The antibody covers a patch of helices, strand and loops on a DUF4031 domain-containing protein, where nonpolar side chains lie among charged ones. All structures and binding outcomes described here are computed, not measured.

Target: MTVYVDDMYRHPIGEFKTKSGRVYKMSYLIADTTEELLAMVREIGINPKWIQRPGTRDEHFDIAISKRAAAIAAGAIPITYRQCGAMNKRRKVTGSLGEPGDAIEWLEQFIASRRGSRAADRHRDGRTPDEFPEAR

Starting antibody Fv: VH: QVQLVQSGAEVKKPGASVKVSCKASGYTFTEDGIHWVRQAPGQGLEWVGWILALEGVTFYAQKFRGRVTMTRDTSISTAYMELSRLRSDDTAVYYCARQPMSDSLYILDYWGRGTLVTVSS VL: QAVLTQPPSVSGAPGQRVTISCTGSSSNIGGRTGVHWYQQLPGTAPKLLIYGNKKRPSGVPDRFSGSKSGTSASLAITGLQAEDEADYYCQSRESGKNIVVFGGGTQLTVL

In silico complex, binder last:
Amino acid sequence: MTVYVDDMYRHPIGEFKTKSGRVYKMSYLIADTTEELLAMVREIGINPKWIQRPGTRDEHFDIAISKRAAAIAAGAIPITYRQCGAMNKRRKVTGSLGEPGDAIEWLEQFIASRRGSRAADRHRDGRTPDEFPEAR
Amino acid sequence: QVQLVQSGAEVKKPGASVKVSCKASGYTFTEDGIHWVRQAPGQGLEWVGWILALEGVTFYAQKFRGRVTMTRDTSISTAYMELSRLRSDDTAVYYCARQPMSDSLYILDYWGRGTLVTVSS
Amino acid sequence: QAVLTQPPSVSGAPGQRVTISCTGSSSNIGGRTGVHWYQQLPGTAPKLLIYGNKKRPSGVPDRFSGSKSGTSASLAITGLQAEDEADYYCQSRESGKNIVVFGGGTQLTVL
């Protein structure tokens, strides 16, 4: 099983305010396959209709802290939001999330390669190179 | 500086319970997990379980299910392990150790000095 | 019995290279969290020595190195010194569970 849950709840982007004014802190739940992701949310009692960007390489759920704990108890691997962002970028580029432990290093190497290529391309066509945000 | 300061040695009789504390400092207690690992005299390390400090969710080794309870008090950054129905083969040094949740590797990066629990009649 | 298998003891002379093996299964060492190593000096708590198969925390000399292949891991110590005399434990996670598993420990004697 290859399901991951991040710690986005520690950051402002992880705050969600309901219509009643109650504030929730949320985290991303992602998996290598849609099947694994849906199996996890069924196990921890999340309605599958809340899936975000289904069928794309950005597919995820936003889950509350209590559901993050339940996901970890059910076998999800806890990761940082920087690792999650790096893994999502790796999936977009390569088709696979890969291992969390090397994700940030992969992203740094990818950005460095793109800046070198972007700098060369800018010299030829005059474009300003794009910068990738660091997860943290 | 990360520190895990454990409660002092305990001497117990068979059938009693013991509660060991582990006070954390030098980091945000609720961001990480606390593991408990014991070591009987002359023996290797034996994992007992762990607790997510924020949520209070616990995971126990099968051997200890029904006898161990792990809790924490976030207001004083302290984790606890209580072991009940003690037997002489529960005599061991009990360590707490931090699992940083900043990675997915299940590393125990900082350890307490240990608490000797002696169970004798 | 420990879940991960280590030799009970190894020995070497000062300046030599020793290795300590750690054998598990696809459900632990072969998993995604990798293998970690701890050094326990006599009378002290364990200390993290190697993590993520081969990474060294700050303060650990580069004569300590780790590797993993399939379901086995190895800790190598080169330039062996008297202060390396200790017990060494490998550790991993059980796949699909939020539990850790340890090796039985290896007593290193420096001759």

Numbering is sequential along each chain, and residues without a heavy-chain or light-chain label belong to the target. At the start, CDR-H2 lies against Tyr9 and the helical stretch from Arg68 to Ala73, CDR-H3 meets Pro78 and Pro100, and the light-chain loops reach Ile77, Glu99 and Gly101.

The first mutant has serine in place of light-chain Gly34, a CDR-L1 residue with no consistent target contact. Predicted binding is greatly improved, and this becomes the parent sequence. The serine only grazes Gly101, but the antibody shifts: heavy-chain Val57 meets Ile72 and Ala73, and heavy-chain Ser104 hydrogen-bonds to the Pro78 backbone, while some other contacts lapse. The benefit probably comes from this repositioning.

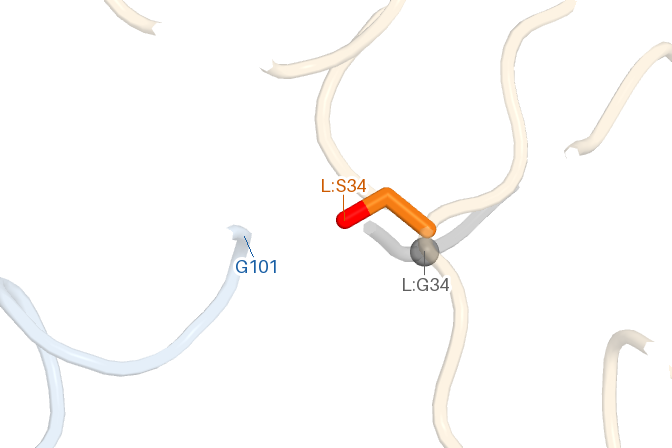
Serine (orange) in place of light-chain Gly34 (gray) near target Gly101 (blue), with the old binder overlaid on the new pose. Throughout, dashed lines are the polar contacts of just the one model drawn; the text goes by what most predictions agree on, which may be fewer bonds.

Valine in place of heavy-chain Leu105, which rests on Gly101, is paired with histidine in place of light-chain Ser95, which hydrogen-bonds to Glu99 from CDR-L3. The pair is predicted to be advantageous and is carried forward. Both contacts persist, and the histidine ring also lies against Glu99. That packing may help, though neither replacement is tested alone.

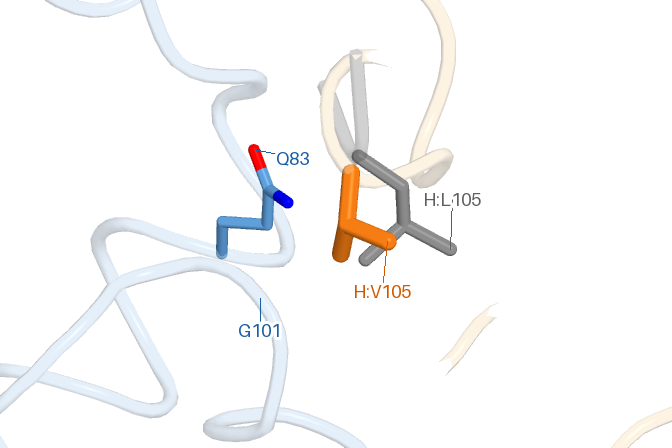
Valine in place of heavy-chain Leu105, with target Gln83 and Gly101.

Light-chain Arg32 contacts Glu99 and forms a salt bridge with Asp102, while lying near the like-charged Arg90. With glycine in its place, predicted binding is essentially unchanged, and the parent sequence stands. Glycine merely brushes Glu99, so lost attraction and relieved repulsion may cancel.

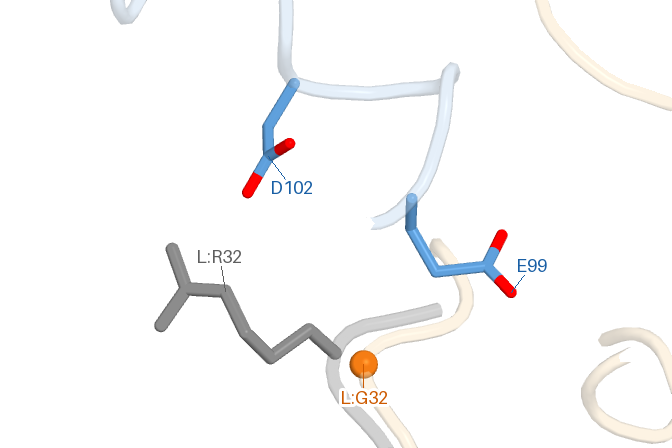
Glycine in place of light-chain Arg32, with target Glu99 and Asp102.

Next comes tyrosine in place of light-chain Thr33, which sits against Glu99. This is predicted to be severely damaging and is dropped. No reliable bound arrangement emerges, possibly because the ring is too bulky here.

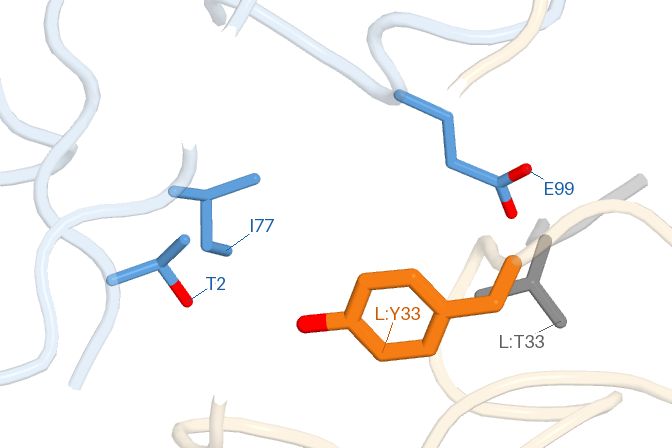
Tyrosine in place of light-chain Thr33, with target Thr2, Ile77 and Glu99.

Tryptophan in place of heavy-chain Leu52, which contacts Ile72 from CDR-H2, accompanies histidine in place of light-chain Arg32, the partner of Asp102. Predicted binding is sharply reduced, and neither is kept. Histidine stays against Glu99, while tryptophan lies on Pro78, which heavy-chain Met101 relinquishes. Since the arginine appears dispensable, crowding by tryptophan is a plausible but unproven cause.

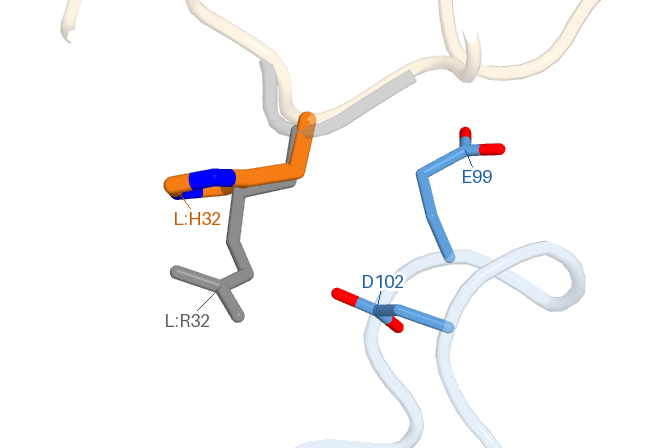
Histidine in place of light-chain Arg32, with target Glu99 and Asp102.

Serine in place of light-chain Lys97 alters a CDR-L3 residue that only skims Ile77. The replacement is predicted to be tolerated, without gain, and is not adopted. Serine makes equally faint contact, suggesting that this side chain contributes little.

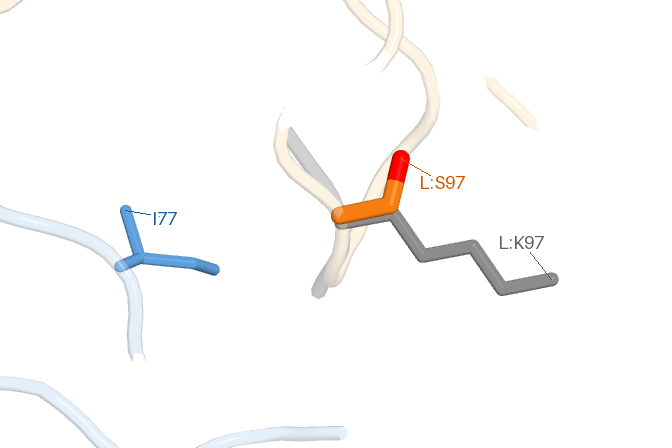
Serine in place of light-chain Lys97, with target Ile77.

Another mutant combines isoleucine in place of heavy-chain Met101, the CDR-H3 contact with Pro78, and tyrosine in place of light-chain Thr33, beside Glu99. Predicted binding is greatly reduced, leaving the parent sequence as it is. The complex cannot be modelled with confidence. Tyrosine alone has the same effect, so the isoleucine cannot be judged.

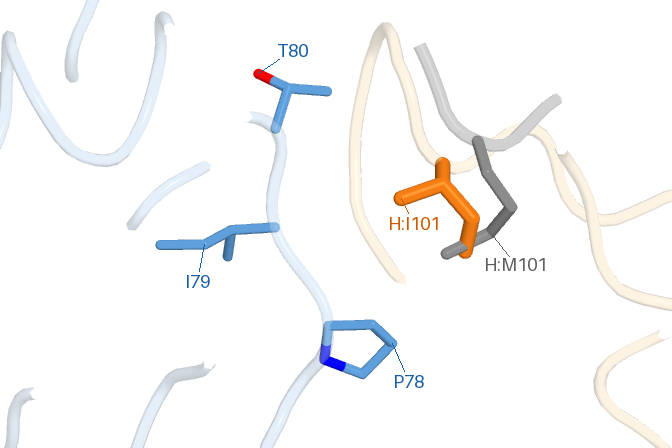
Isoleucine in place of heavy-chain Met101, with target Pro78, Ile79 and Thr80.

Heavy-chain Glu55 forms a salt bridge with Arg68 and touches Ala69. Methionine in its place comes with phenylalanine in place of heavy-chain Tyr106, which grazes Ile77 and Pro78, and proline in place of light-chain Gly31, which grazes Glu99. The set is predicted to be highly damaging and is discarded. No dependable pose results; the missing charge or a stiffened CDR-L1 could be responsible.

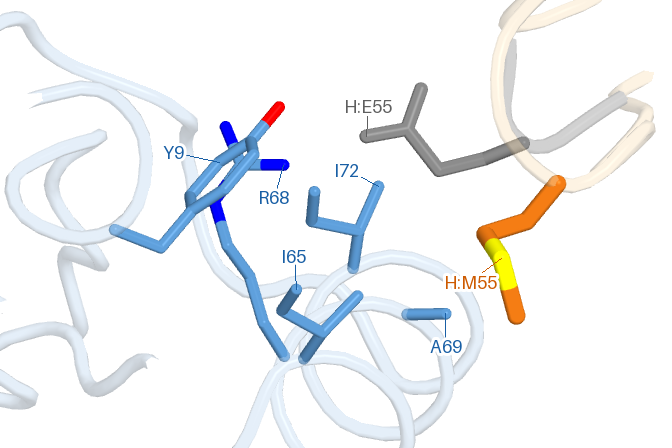
Methionine in place of heavy-chain Glu55, with target Arg68, Ala69 and nearby residues.

Alanine in place of light-chain Thr33 shortens a side chain lying against Glu99. Predicted binding is reduced, so threonine stays. Alanine hardly reaches Glu99, and light-chain His95 also loses its packing there, suggesting that some bulk at this position supports both loops.

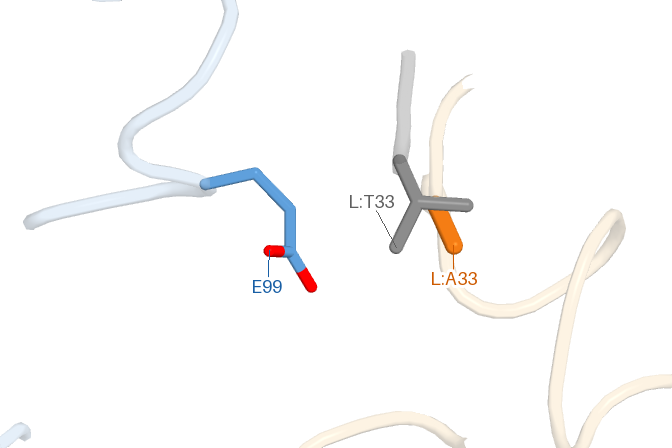
Alanine in place of light-chain Thr33, with target Glu99.

Glycine in place of light-chain Arg32 and valine in place of light-chain Thr33, both at Glu99 contacts, join tryptophan in place of heavy-chain Tyr106, at the fringe of Ile77 and Pro78. The combination is predicted to be advantageous and becomes the parent sequence. Valine keeps the packing against Glu99, while glycine and tryptophan touch the target only lightly. Heavy-chain Phe59 regains Ala73, and the heavy-chain Ser104 backbone hydrogen-bonds to Gln83. Valine's threonine-like shape probably suits the site, but no single replacement can take the credit.

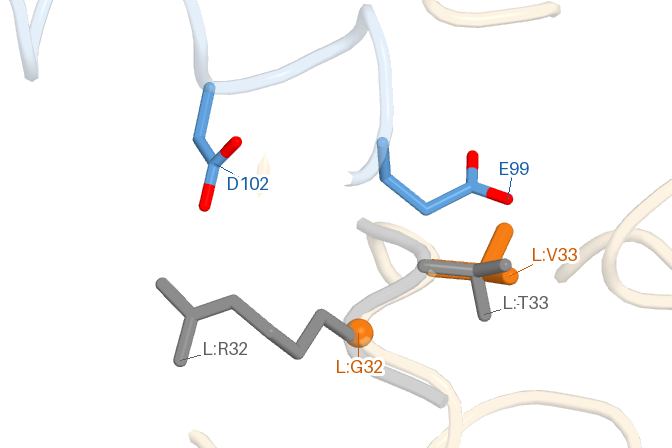
Glycine and valine in place of light-chain Arg32 and Thr33, with target Glu99 and Asp102.

The following mutant has histidine in place of heavy-chain Leu54, which rests on Tyr9; glycine in place of light-chain Ser34, near Gly101; and alanine in place of light-chain Gly96, which brushes Met1, Gly75, Ile77 and Glu99. Predicted binding is reduced, and none is retained. Alanine settles against Met1 and Thr2, but histidine only skims Tyr9 and Ile65, and glycine makes no lasting contact. Looser packing at Tyr9 and reversal of the earlier serine gain may both contribute.

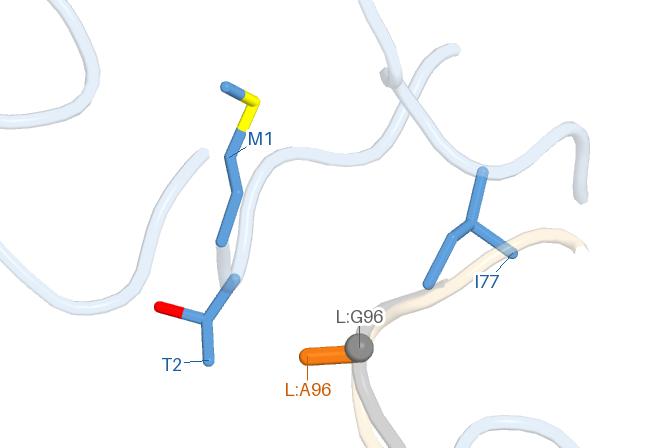
Alanine in place of light-chain Gly96, with target Met1, Thr2 and Ile77.

Alanine in place of light-chain Gly96 recurs with glutamate in place of light-chain Val33, which contacts Glu99, and threonine in place of heavy-chain Ser104, which hydrogen-bonds to Pro78 and Gln83. This mutant is predicted to be severely damaging and is set aside. Alanine meets Thr2, threonine loses the hydrogen bonds, and the new glutamate sits close to Glu99, whose salt bridge with light-chain Arg93 disappears. Charge repulsion and the lost bonds are likely causes.

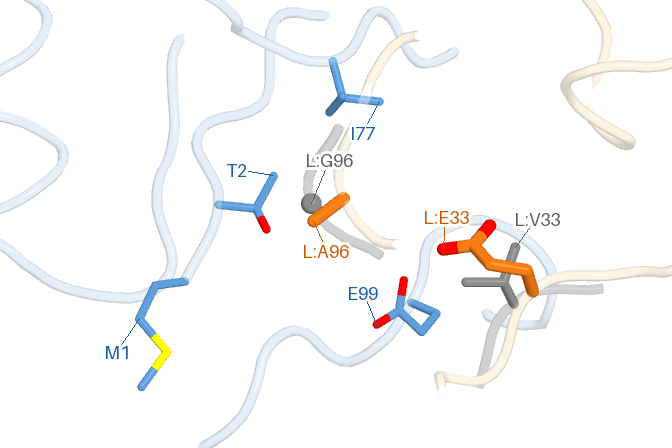
Alanine and glutamate in place of light-chain Gly96 and Val33, with target Met1, Thr2, Ile77 and Glu99.

In CDR-L3, valine in place of light-chain His95, a hydrogen-bond partner of Glu99, is tested with leucine in place of the lightly engaged light-chain Gly96. Predicted binding is strongly reduced, and the parent sequence remains. The antibody has no trustworthy placement, perhaps because valine's side chain cannot hydrogen-bond or because leucine crowds the loop.

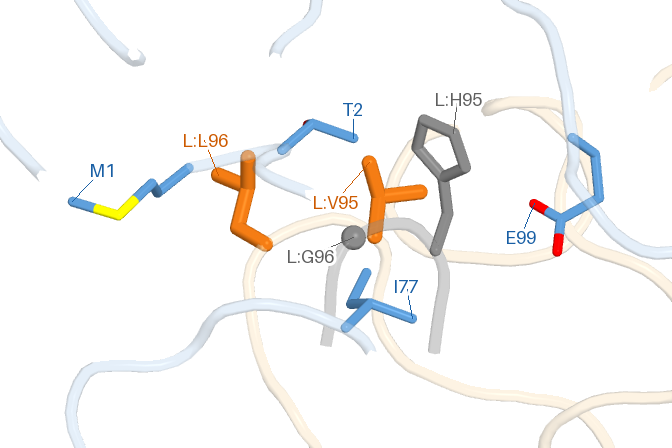
Valine and leucine in place of light-chain His95 and Gly96, with target Met1, Thr2, Ile77 and Glu99.

Light-chain Asn98 hydrogen-bonds to the Ala76 backbone and lies against Ile77. Tryptophan in its place is predicted to be very damaging and is not kept. It preserves both interactions and adds Pro78, while heavy-chain Glu31 loses its packing against Arg10. These contacts do not readily explain so large a loss.

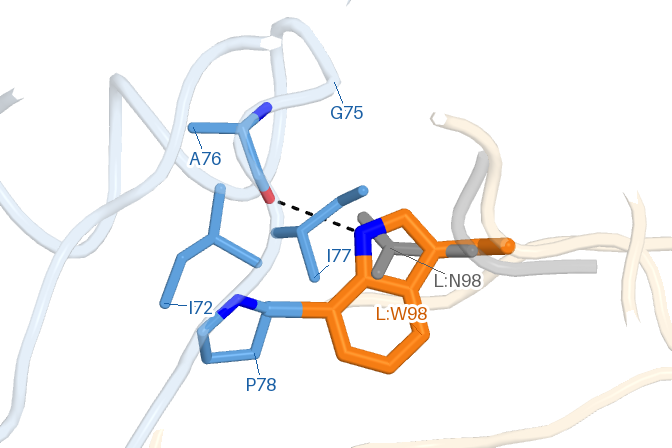
Tryptophan in place of light-chain Asn98, with target Ala76, Ile77, Pro78 and nearby residues.

Glutamine in place of heavy-chain Asp103, which grazes Thr80 and Gln83, accompanies replacements at hydrogen-bonding positions: phenylalanine in place of heavy-chain Ser104 and arginine in place of light-chain His95. Predicted binding is reduced, and the mutant is dropped. Phenylalanine rests on Gly101 without the bonds to Pro78 and Gln83, glutamine skims Thr80, and arginine scarcely meets Glu99. The new packing apparently does not repay the lost hydrogen bonds.

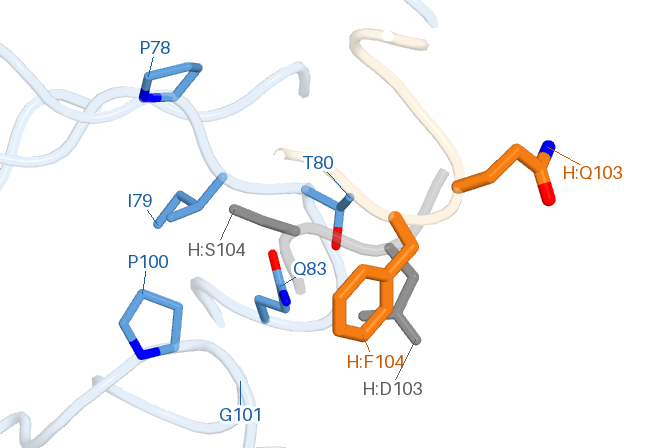
Phenylalanine and glutamine in place of heavy-chain Ser104 and Asp103, with target residues including Pro78, Thr80, Gln83 and Gly101.

Isoleucine in place of heavy-chain Leu54, against Tyr9, is combined with serine in place of light-chain Arg93, the salt-bridge partner of Glu99. Predicted binding is greatly reduced, and neither is adopted. Isoleucine only brushes Tyr9, serine has no stable contact, and light-chain Val33 and light-chain Asn98 lose their packing. The salt bridge may organize this region, although its effect is not isolated.

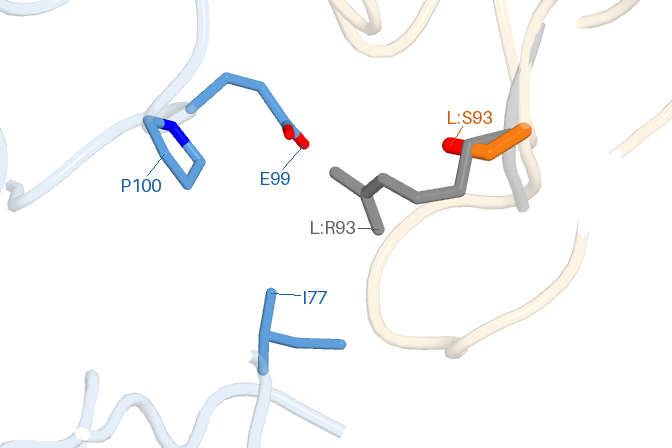
Serine in place of light-chain Arg93, with target Ile77, Glu99 and Pro100.

The best design carries heavy-chain Val105 and Trp106 with light-chain Gly32, Val33, Ser34 and His95. Its interface is modelled with confidence, and predicted binding is greatly improved over the start.

Final design: VH: QVQLVQSGAEVKKPGASVKVSCKASGYTFTEDGIHWVRQAPGQGLEWVGWILALEGVTFYAQKFRGRVTMTRDTSISTAYMELSRLRSDDTAVYYCARQPMSDSVWILDYWGRGTLVTVSS VL: QAVLTQPPSVSGAPGQRVTISCTGSSSNIGGGVSVHWYQQLPGTAPKLLIYGNKKRPSGVPDRFSGSKSGTSASLAITGLQAEDEADYYCQSREHGKNIVVFGGGTQLTVL

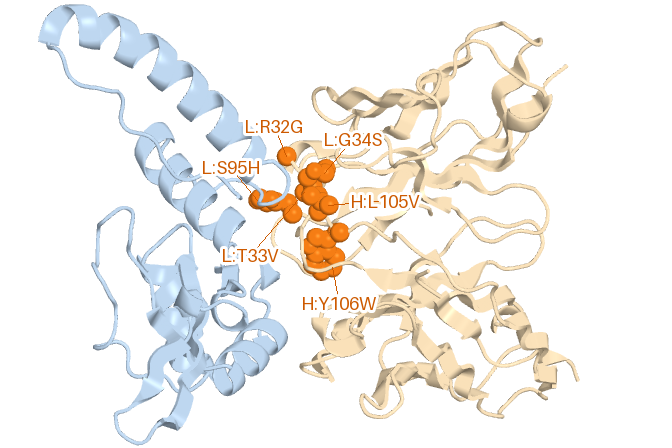
The final complex, with the target pale blue, the binder pale orange and side chains that differ from the start as orange spheres.

Against this target, the predictions favor nonpolar cover for Tyr9, Ile72 and Ala73 from heavy-chain Leu52, Leu54, Val57 and Phe59, and for target Pro78 from heavy-chain Trp50 and Met101. They favor small polar side chains, heavy-chain Ser104 and light-chain Asn98, bonding to the target backbone. Glu99 is best surrounded by a positive charge at light-chain 93, histidine at light-chain 95 and a compact branched residue at light-chain 33, with serine preferred to glycine at light-chain 34. Salt bridges from heavy-chain Glu55 to Arg68 and light-chain Lys54 to Glu105 round out the modelled interface.

The predictions disfavor tyrosine or alanine at light-chain 33 and tryptophan at light-chain 98. With less certainty, since the evidence comes from combined replacements, they also argue against negative charge beside Glu99, extra bulk at heavy-chain 52 or light-chain 96, and giving up the polar bonds to Arg68, Pro78 and Glu99.